# Editing a nanobody against an HPt domain-containing protein

The target is an HPt domain-containing protein from Pseudomonadaceae, possibly shown as a single domain.

Target sequence: MNEIHLDRDVLSTLKEVMEDGYLELLDTFLNDSEARLRVLHEARDAERLSATAHSFKGSSSNMGAIRLAELCGELEQRAKQPSLGGIEKLVSEIDSEFAHVRNLCREERESFHC

Starting nanobody, numbered sequentially along the chain: ELQLVESGGGLVQAGGSLTVSCAASGFSLLLYGVGWSRQAPGKERELVAAIVVLDTTNYADTVKGRFTISRDNAKNTLYLQMNSLKPEDTAMYYCAATEDLRSPLRLEDVYYWGQGTQVTVSG

Structure prediction before any mutation:
């Protein structure tokens, strides 16, 4: 199965419209995502997990990180369940997917300067 | 945690000006569609002004030419400058943020609401 980590059409649209602001957008997304991910690893209650997953889903979707957004949506829904079983595995999957997305965003930043 | 906090409301004479602001914490406004809504007593909440990430601004017809929305990304703060205020502008003004950066902000898509700041226009 061909997994899409970052939708280039979304990024291309953002790049075209934001012009000089595009690098700030990429950097903001990466920093925000790092902060969200730290909260996901630390949180022990359903409300904080759900709220953080929702925020992370939103920003990922806006940037075209489709798989990351899907995983965050799954975590958001799982956090609404009576039991938090399996949360650690899902957070680990989010961590791994963000690593893919981060690398692709860094490549995008490098090509922008060129 | 994740918060939107409005401030700057108050009492102002008709024809006057006022700026309200909305400070965000726990997330970056740049990554979201953002806007202002208002609700007068006994009325439905209505969208007043919005910015999407693409720097496109939208205004309700009732405020076009009088209100200006802006964002300071360094301060993570959204502003609404209101000029030529009228008594019908009297309302509680709410800051809003949504997941949809690329489409016009719609009330049903708002996930983050502030507590609101009261603007009262006398005259």
């Amino acid at each position: 199965m061909n997994e899409i980590h970052l939708d280039r059409d979304v990024l291309s649209t953002l790049k075209e419209v934001m012009e000089d602001g595009y690098l700030e957008l990429l950097d903001t997304f990466l920093n925000d995502s790092e902060a969200r991910l730290r909260v996901l690893h630390e949180a022990r209650d359903a409300e904080r997990l759900s709220a953080t997953a929702h925020s992370f889903k939103g920003s990922s979707s806006n940037m075209g990180a489709i798989r990351l957004a899907e995983l965050c949506g799954e975590l958001e829904q799982r956090a609404k369940q009576p039991s938090l079983g399996g949360i650690e595995k899902l957070v680990s999957e989010i961590d791994s997917e963000f690593a893919h997305v981060r690398n692709l965003c860094r490549e995008e930043r490098e090509s922008f300067h060129c | 945690e994740l918060q939107l906090v409005e401030s700057g409301g108050g009492l102002v004479q008709a024809g006057g000006s006022l700026t309200v602001s909305c400070a965000a914490s726990g997330f970056s406004l740049l990554l979201y569609g953002v806007g202002w809504s208002r609700q007068a007593p006994g009325k439905e909440r209505e969208l007043v002004a919005a910015i999407v990430v693409l720097d496109t601004t939208n205004y309700a017809d009732t405020v076009k030419g009088r209100f200006t929305i802006s964002r300071d990304n360094a301060k993570n703060t959204l502003y609404l400058q209101m000029n030529s205020l009228k008594p019908e502008d009297t309302a509680m003004y709410y800051c809003a943020a949504t997941e949809d950066l690329r489409s016009p902000l719609r009330l049903e898509d708002v996930y983050y609401w502030g507590q609101g700041t009261q603007v009262t226009v006398s005259g």

All structures and effects on binding here come from computation, not from experiment.

## Mutant 1: Y111K

What happens when lysine replaces tyrosine 111 in the binder's CDR3 loop?

Result: Predicted affinity falls. Y111 rests against target H54, whereas the lysine mutant cannot be placed on the target reliably. An aromatic ring probably suits the histidine better than a flexible, charged chain does. The starting design remains the parent sequence.

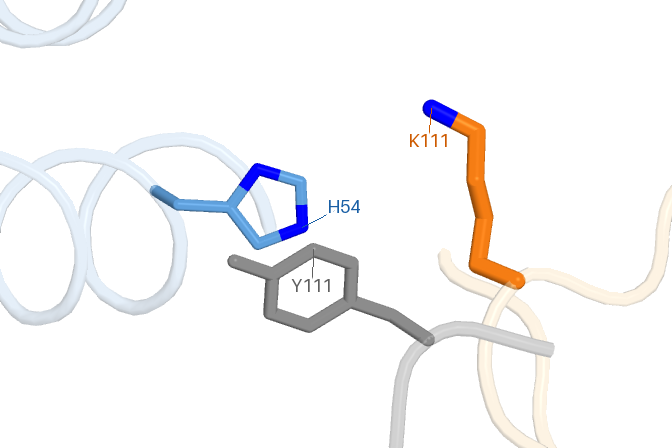
Y111K beside target H54, with the old side chain in gray, the new one in orange and the target's residues in blue. Dashes in these pictures mark polar contacts in a single prediction; the text counts only contacts that most of the models share.

## Mutant 2: R102W

How does the binder fare with tryptophan in place of R102 in CDR3?

Result: Predicted affinity rises. Arginine touches only target V10, while tryptophan lies against V10, T13, L14 and N62 and hydrogen-bonds to the N62 backbone. Its broad ring seems to suit this largely nonpolar patch, even though binder Y32 loses a hydrogen bond to target S55 and binder V53 leaves target M18. R102W joins the parent sequence.

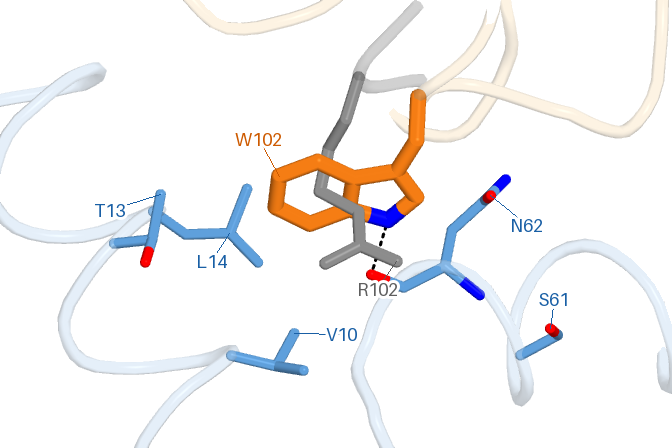
R102W with target V10, T13, L14, S61 and N62.

## Mutant 3: S28K

What does lysine do at position 28 in CDR1?

Result: The edit lowers predicted affinity. Serine only grazes target T28 and D32. Lysine settles against T28, but binder W102 loses its packing against target N62. That loss, or the cost of restraining a long side chain, may be responsible. S28 stays.

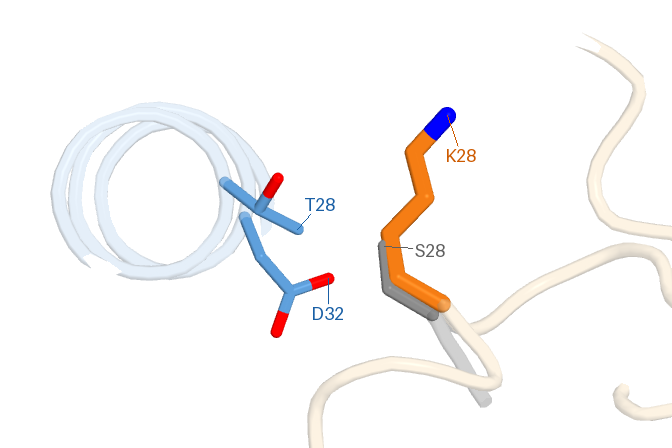
S28K near target T28 and D32.

## Mutant 4: L31Y

What follows when L31 in CDR1 becomes tyrosine?

Result: Predicted affinity falls sharply. Leucine nestles among target T28, F29, D32 and S59, and its backbone hydrogen-bonds to N62. The mutant has no dependable modelled placement, so its contacts are unknown, but the larger ring may not fit this space. The parent sequence keeps L31.

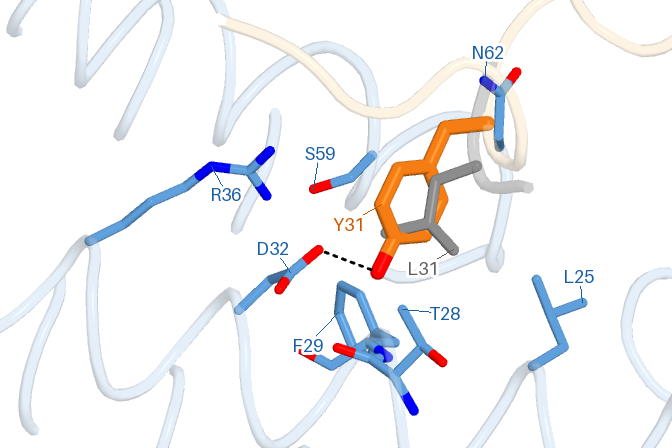
L31Y among target L25, T28, F29, D32, R36, S59 and N62.

## Mutant 5: D55R

How does reversing the charge at position 55 in CDR2 affect the binder?

Result: Predicted affinity is essentially unchanged. Aspartate has no lasting contact with the target, while arginine reaches V17 and M18 and hydrogen-bonds to the M18 backbone. Binder L54 also meets target L14 and M18, and binder Y32 bonds to target R36, but binder W102 loses its packing against target N62. The added contacts bring no clear benefit, and the edit is set aside.

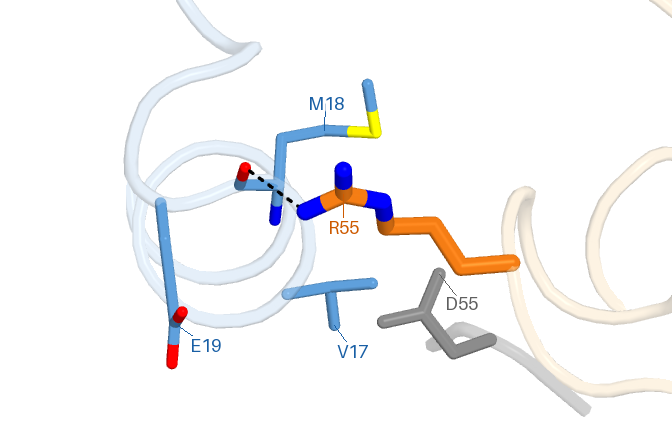
D55R near target V17, M18 and E19, with the old binder laid onto the new pose.

## Mutant 6: F27Y

What comes of adding a hydroxyl to the ring of F27 in CDR1?

Result: Predicted affinity rises. Phenylalanine only skims target D32 and R36, whereas tyrosine sits against both, perhaps because its polar tip suits charged neighbours.

The surrounding contacts shift too. Binder Y32 gains a hydrogen bond to target R36 as the backbone of binder G26 loses its own. Binder L31 trades target D32 and S59 for L25, and binder E99 meets target S55. F27Y is carried forward.

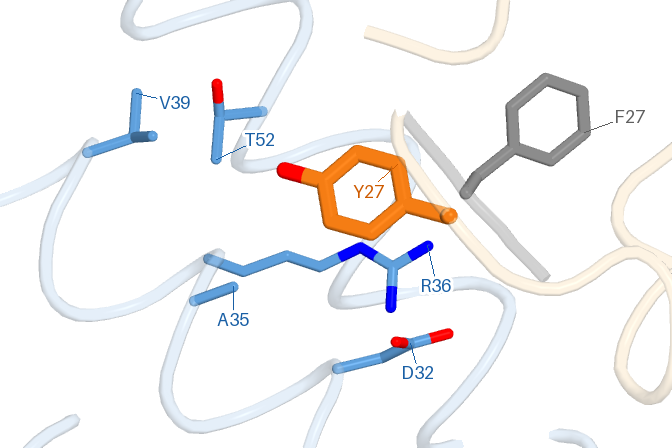
F27Y with target D32, A35, R36, V39 and T52.

## Mutant 7: L101N

What is the effect of asparagine in place of L101 in CDR3?

Result: This mutant's predicted affinity falls. Leucine lies against target N62 and bonds to it through the backbone, while asparagine keeps only a faint contact. Binder W102 regains packing against N62, and binder L31 moves from target L25 to D32. A short polar side chain seems to hold this part of the loop less well. The edit is dropped.

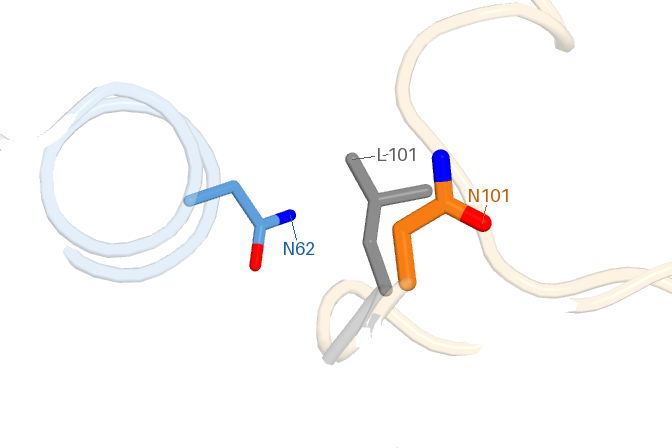
L101N beside target N62.

## Mutant 8: Y112F

What happens when Y112 in CDR3 loses its hydroxyl?

Result: Predicted affinity drops. Tyrosine brushes target S55, and phenylalanine has no persistent target contact. So small a difference does not readily explain the outcome. The parent sequence retains Y112.

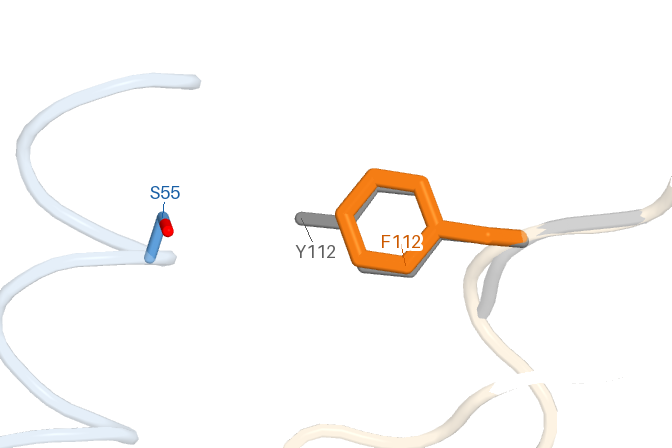
Y112F near target S55.

## Mutant 9: L101H and W102F

How do histidine at 101 and phenylalanine at 102 behave together in CDR3?

Result: The pair brings a large fall in predicted affinity. H101 still touches target N62 but lacks leucine's backbone hydrogen bond to it. F102 meets target V10, L14 and N62, giving up tryptophan's contact with T13 and its bond to the N62 backbone, for which a phenyl ring has no donor.

Binder L31 also loses its backbone bond to N62. Disrupted bonding around that residue is a plausible cause, though neither edit can be blamed alone. Neither is kept.

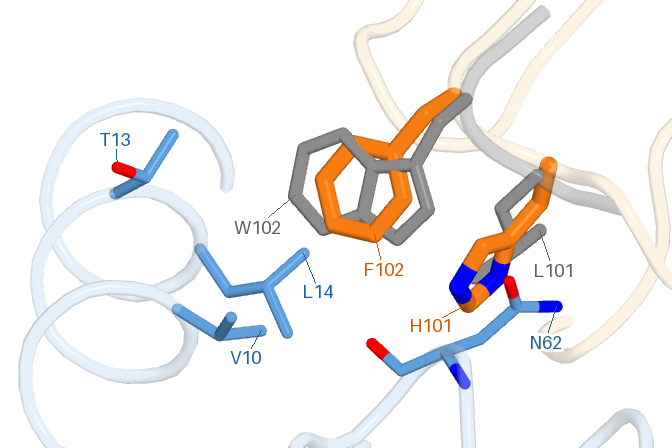
L101H and W102F with target V10, T13, L14 and N62.

## Mutant 10: L30I

What changes when L30 in CDR1 becomes its isomer, isoleucine?

Result: Predicted affinity falls. Leucine lies along target E24, L25 and T28, and isoleucine keeps these contacts while adding M18. The contacts do not explain the fall, although branching next to the backbone may fit the loop less comfortably. L30 stays.

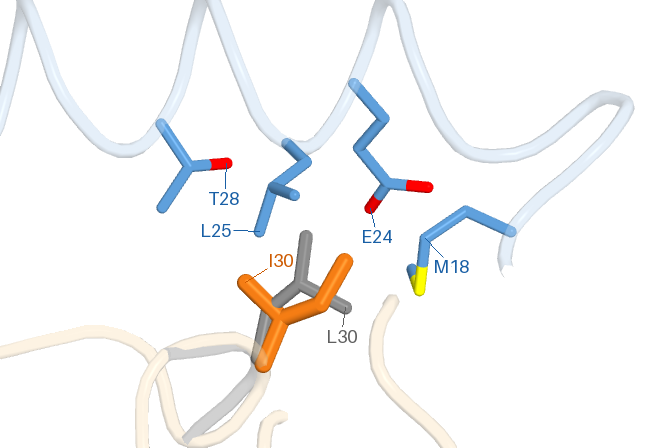
L30I with target M18, E24, L25 and T28.

## Mutant 11: L30Y

How does tyrosine fare at the same position?

Result: Here too, predicted affinity goes down. Tyrosine keeps leucine's contacts with target E24, L25 and T28, adds M18 and hydrogen-bonds to the G21 backbone. These gains leave the outcome unexplained, and suggest that shape matters more here than reach. The parent sequence is unchanged.

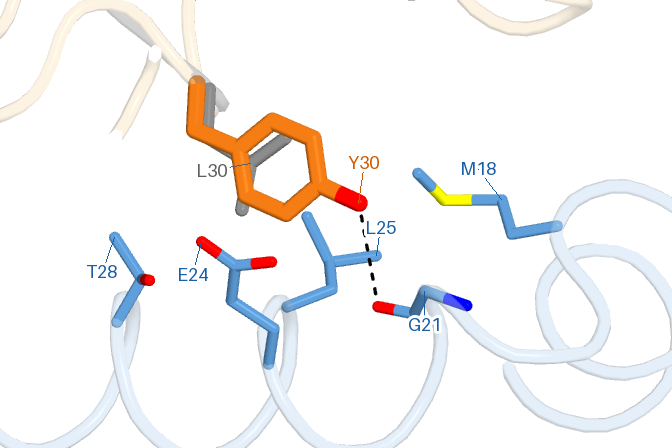
L30Y with target M18, G21, E24, L25 and T28.

## Mutant 12: L101M

What does methionine do in place of L101 in CDR3?

Result: The edit raises predicted affinity. Methionine preserves leucine's packing and backbone hydrogen bond with target N62 and also reaches L14. Binder W102 gains packing against N62 as well. A longer, flexible nonpolar chain can probably span L14 and N62 without disturbing the backbone. L101M enters the parent sequence.

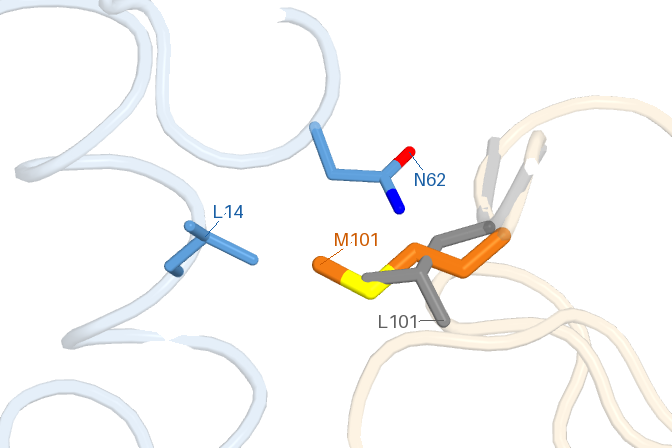
L101M with target L14 and N62.

## Mutant 13: L31V

What follows when L31 in CDR1 is shortened to valine?

Result: Predicted affinity falls steeply. In the parent sequence, leucine now contacts target L25, T28, F29 and M63. Valine keeps the backbone bond to N62 but rests only against L25, which binder M101 now also touches. The shorter side chain probably leaves a largely nonpolar hollow underfilled. The edit is discarded.

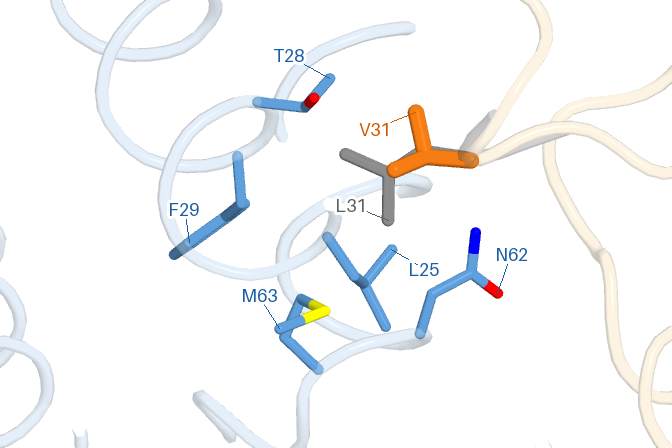
L31V among target L25, T28, F29, N62 and M63.

## Mutant 14: L30V

How does the same shortening play out at neighbouring L30?

Result: Valine lowers predicted affinity. Leucine in the current parent sequence spans target M18, E24, L25 and T28, while valine reaches only L25 and T28. Taken with the isoleucine and tyrosine mutants, this suggests that the site prefers both the length and the shape of leucine. L30 is retained.

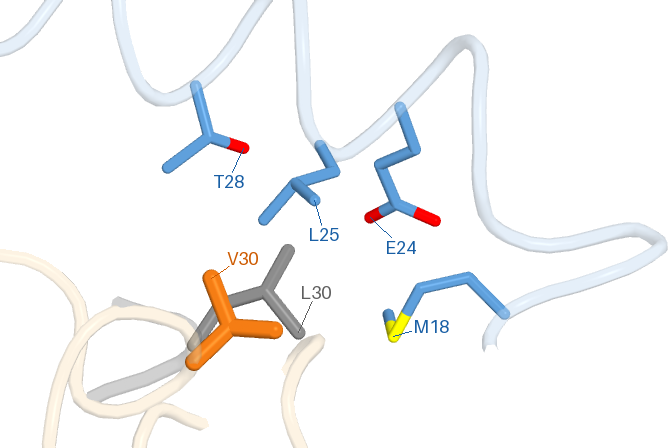
L30V with target M18, E24, L25 and T28.

## Mutant 15: L31Y

What does tyrosine do at position 31 now that the parent sequence carries Y27 and M101?

Result: Predicted affinity again falls by a wide margin. Tyrosine keeps target L25, T28 and the backbone bond to N62, and adds contacts with D32 and S59, including a hydrogen bond to D32. However, it gives up leucine's contacts with F29 and M63.

Binder S28 also loses its backbone bond to target D32, and binder L30 leaves target T28. As with valine, losing the nonpolar fit against F29 and M63 appears costly. L31 stays.

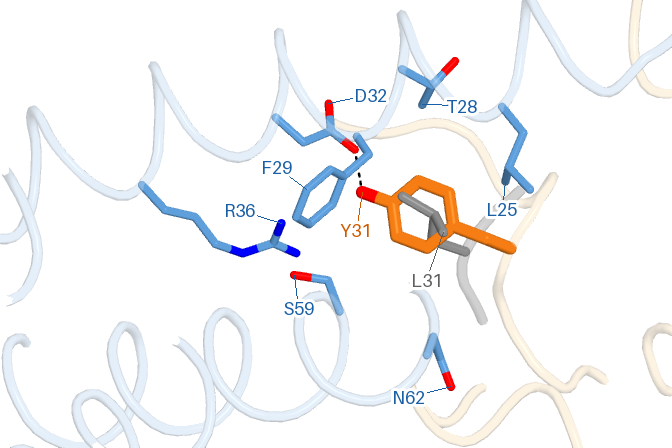
L31Y with target L25, T28, F29, D32, R36, S59 and N62.

## Mutant 16: M101S

What happens when serine replaces M101 in CDR3?

Result: Predicted affinity declines. Serine keeps the backbone hydrogen bond to target N62 and adds a side-chain bond, but methionine's packing against L14 and N62 disappears. Binder W102 picks up target V10, while binder L31 loses target T28. Nonpolar packing seems worth more here than the added hydrogen bond, and M101 remains.

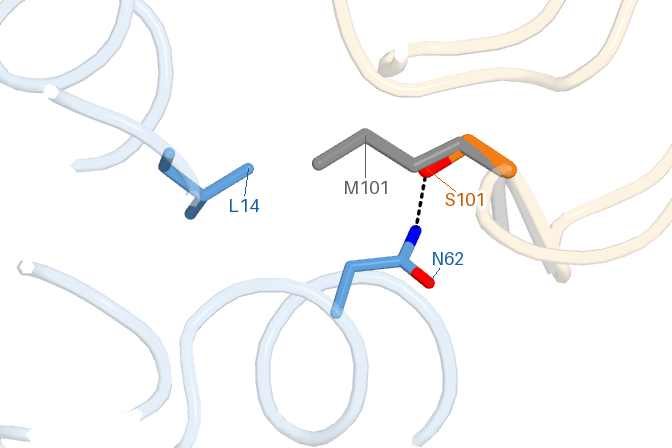
M101S with target L14 and N62.

## Mutant 17: S28H and L54G

How does the binder respond to histidine at 28 in CDR1 together with glycine at 54 in CDR2?

Result: Predicted affinity rises. H28 keeps serine's backbone hydrogen bond to target D32 and adds packing against T28. L54 only grazes target V17, and glycine makes similarly faint contact with V17 and M18.

Reaching T28 is unlikely to be the whole explanation, since lysine also reaches it and lowers predicted affinity. The compact ring may fit better, or glycine may relax CDR2, but neither edit is tested alone. Both are kept.

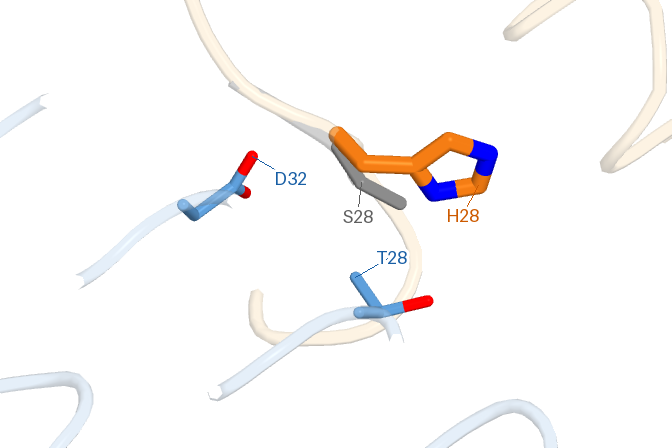
S28H beside target T28 and D32.

## The final design

Mutant 17 is the best of the series. It carries F27Y, S28H, L54G, L101M and R102W. Its predicted affinity is far above that of the starting nanobody, and its interface is modelled with confidence.

Final sequence: ELQLVESGGGLVQAGGSLTVSCAASGYHLLLYGVGWSRQAPGKERELVAAIVVGDTTNYADTVKGRFTISRDNAKNTLYLQMNSLKPEDTAMYYCAATEDMWSPLRLEDVYYWGQGTQVTVSG

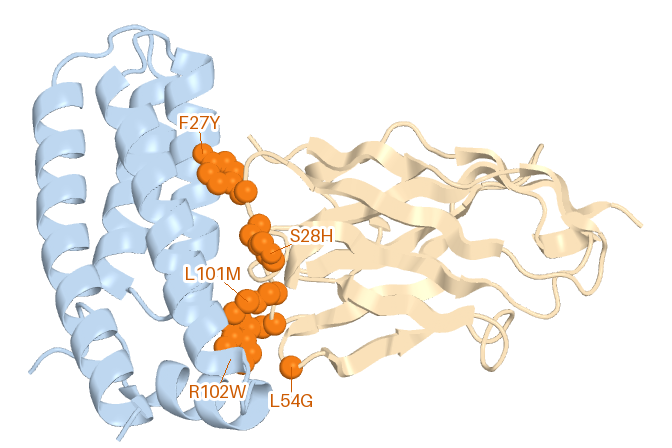
The whole final complex, with the target in pale blue, the binder in pale orange and side chains that differ from the start as orange spheres.

## What this target wants from a binder

The predictions favor a binder that covers the target's helical face mainly with CDR1 and CDR3. Target N62 is central: it hydrogen-bonds to the backbones of binder L31, E99 and M101, and its own backbone bonds to binder W102.

In CDR1, they favor leucine at 31 against target L25, T28, F29 and M63, and leucine at 30 along E24, L25 and T28. Tyrosine at 27 suits the charged patch of target D32 and R36. Histidine at 28 is supported only in combination with glycine at 54.

In CDR3, they favor a long nonpolar side chain at 101, with methionine the best of those tried, and tryptophan at 102 over target T13, L14 and N62. Tyrosine is preferred over lysine at 111, beside target H54, and over phenylalanine at 112.

The predictions argue against shrinking or enlarging L31, reshaping L30, placing lysine at 28, putting short polar residues at 101, and combining H101 with F102. Added contacts alone are a poor guide, since several mutants gain hydrogen bonds while predicted affinity stays level or falls.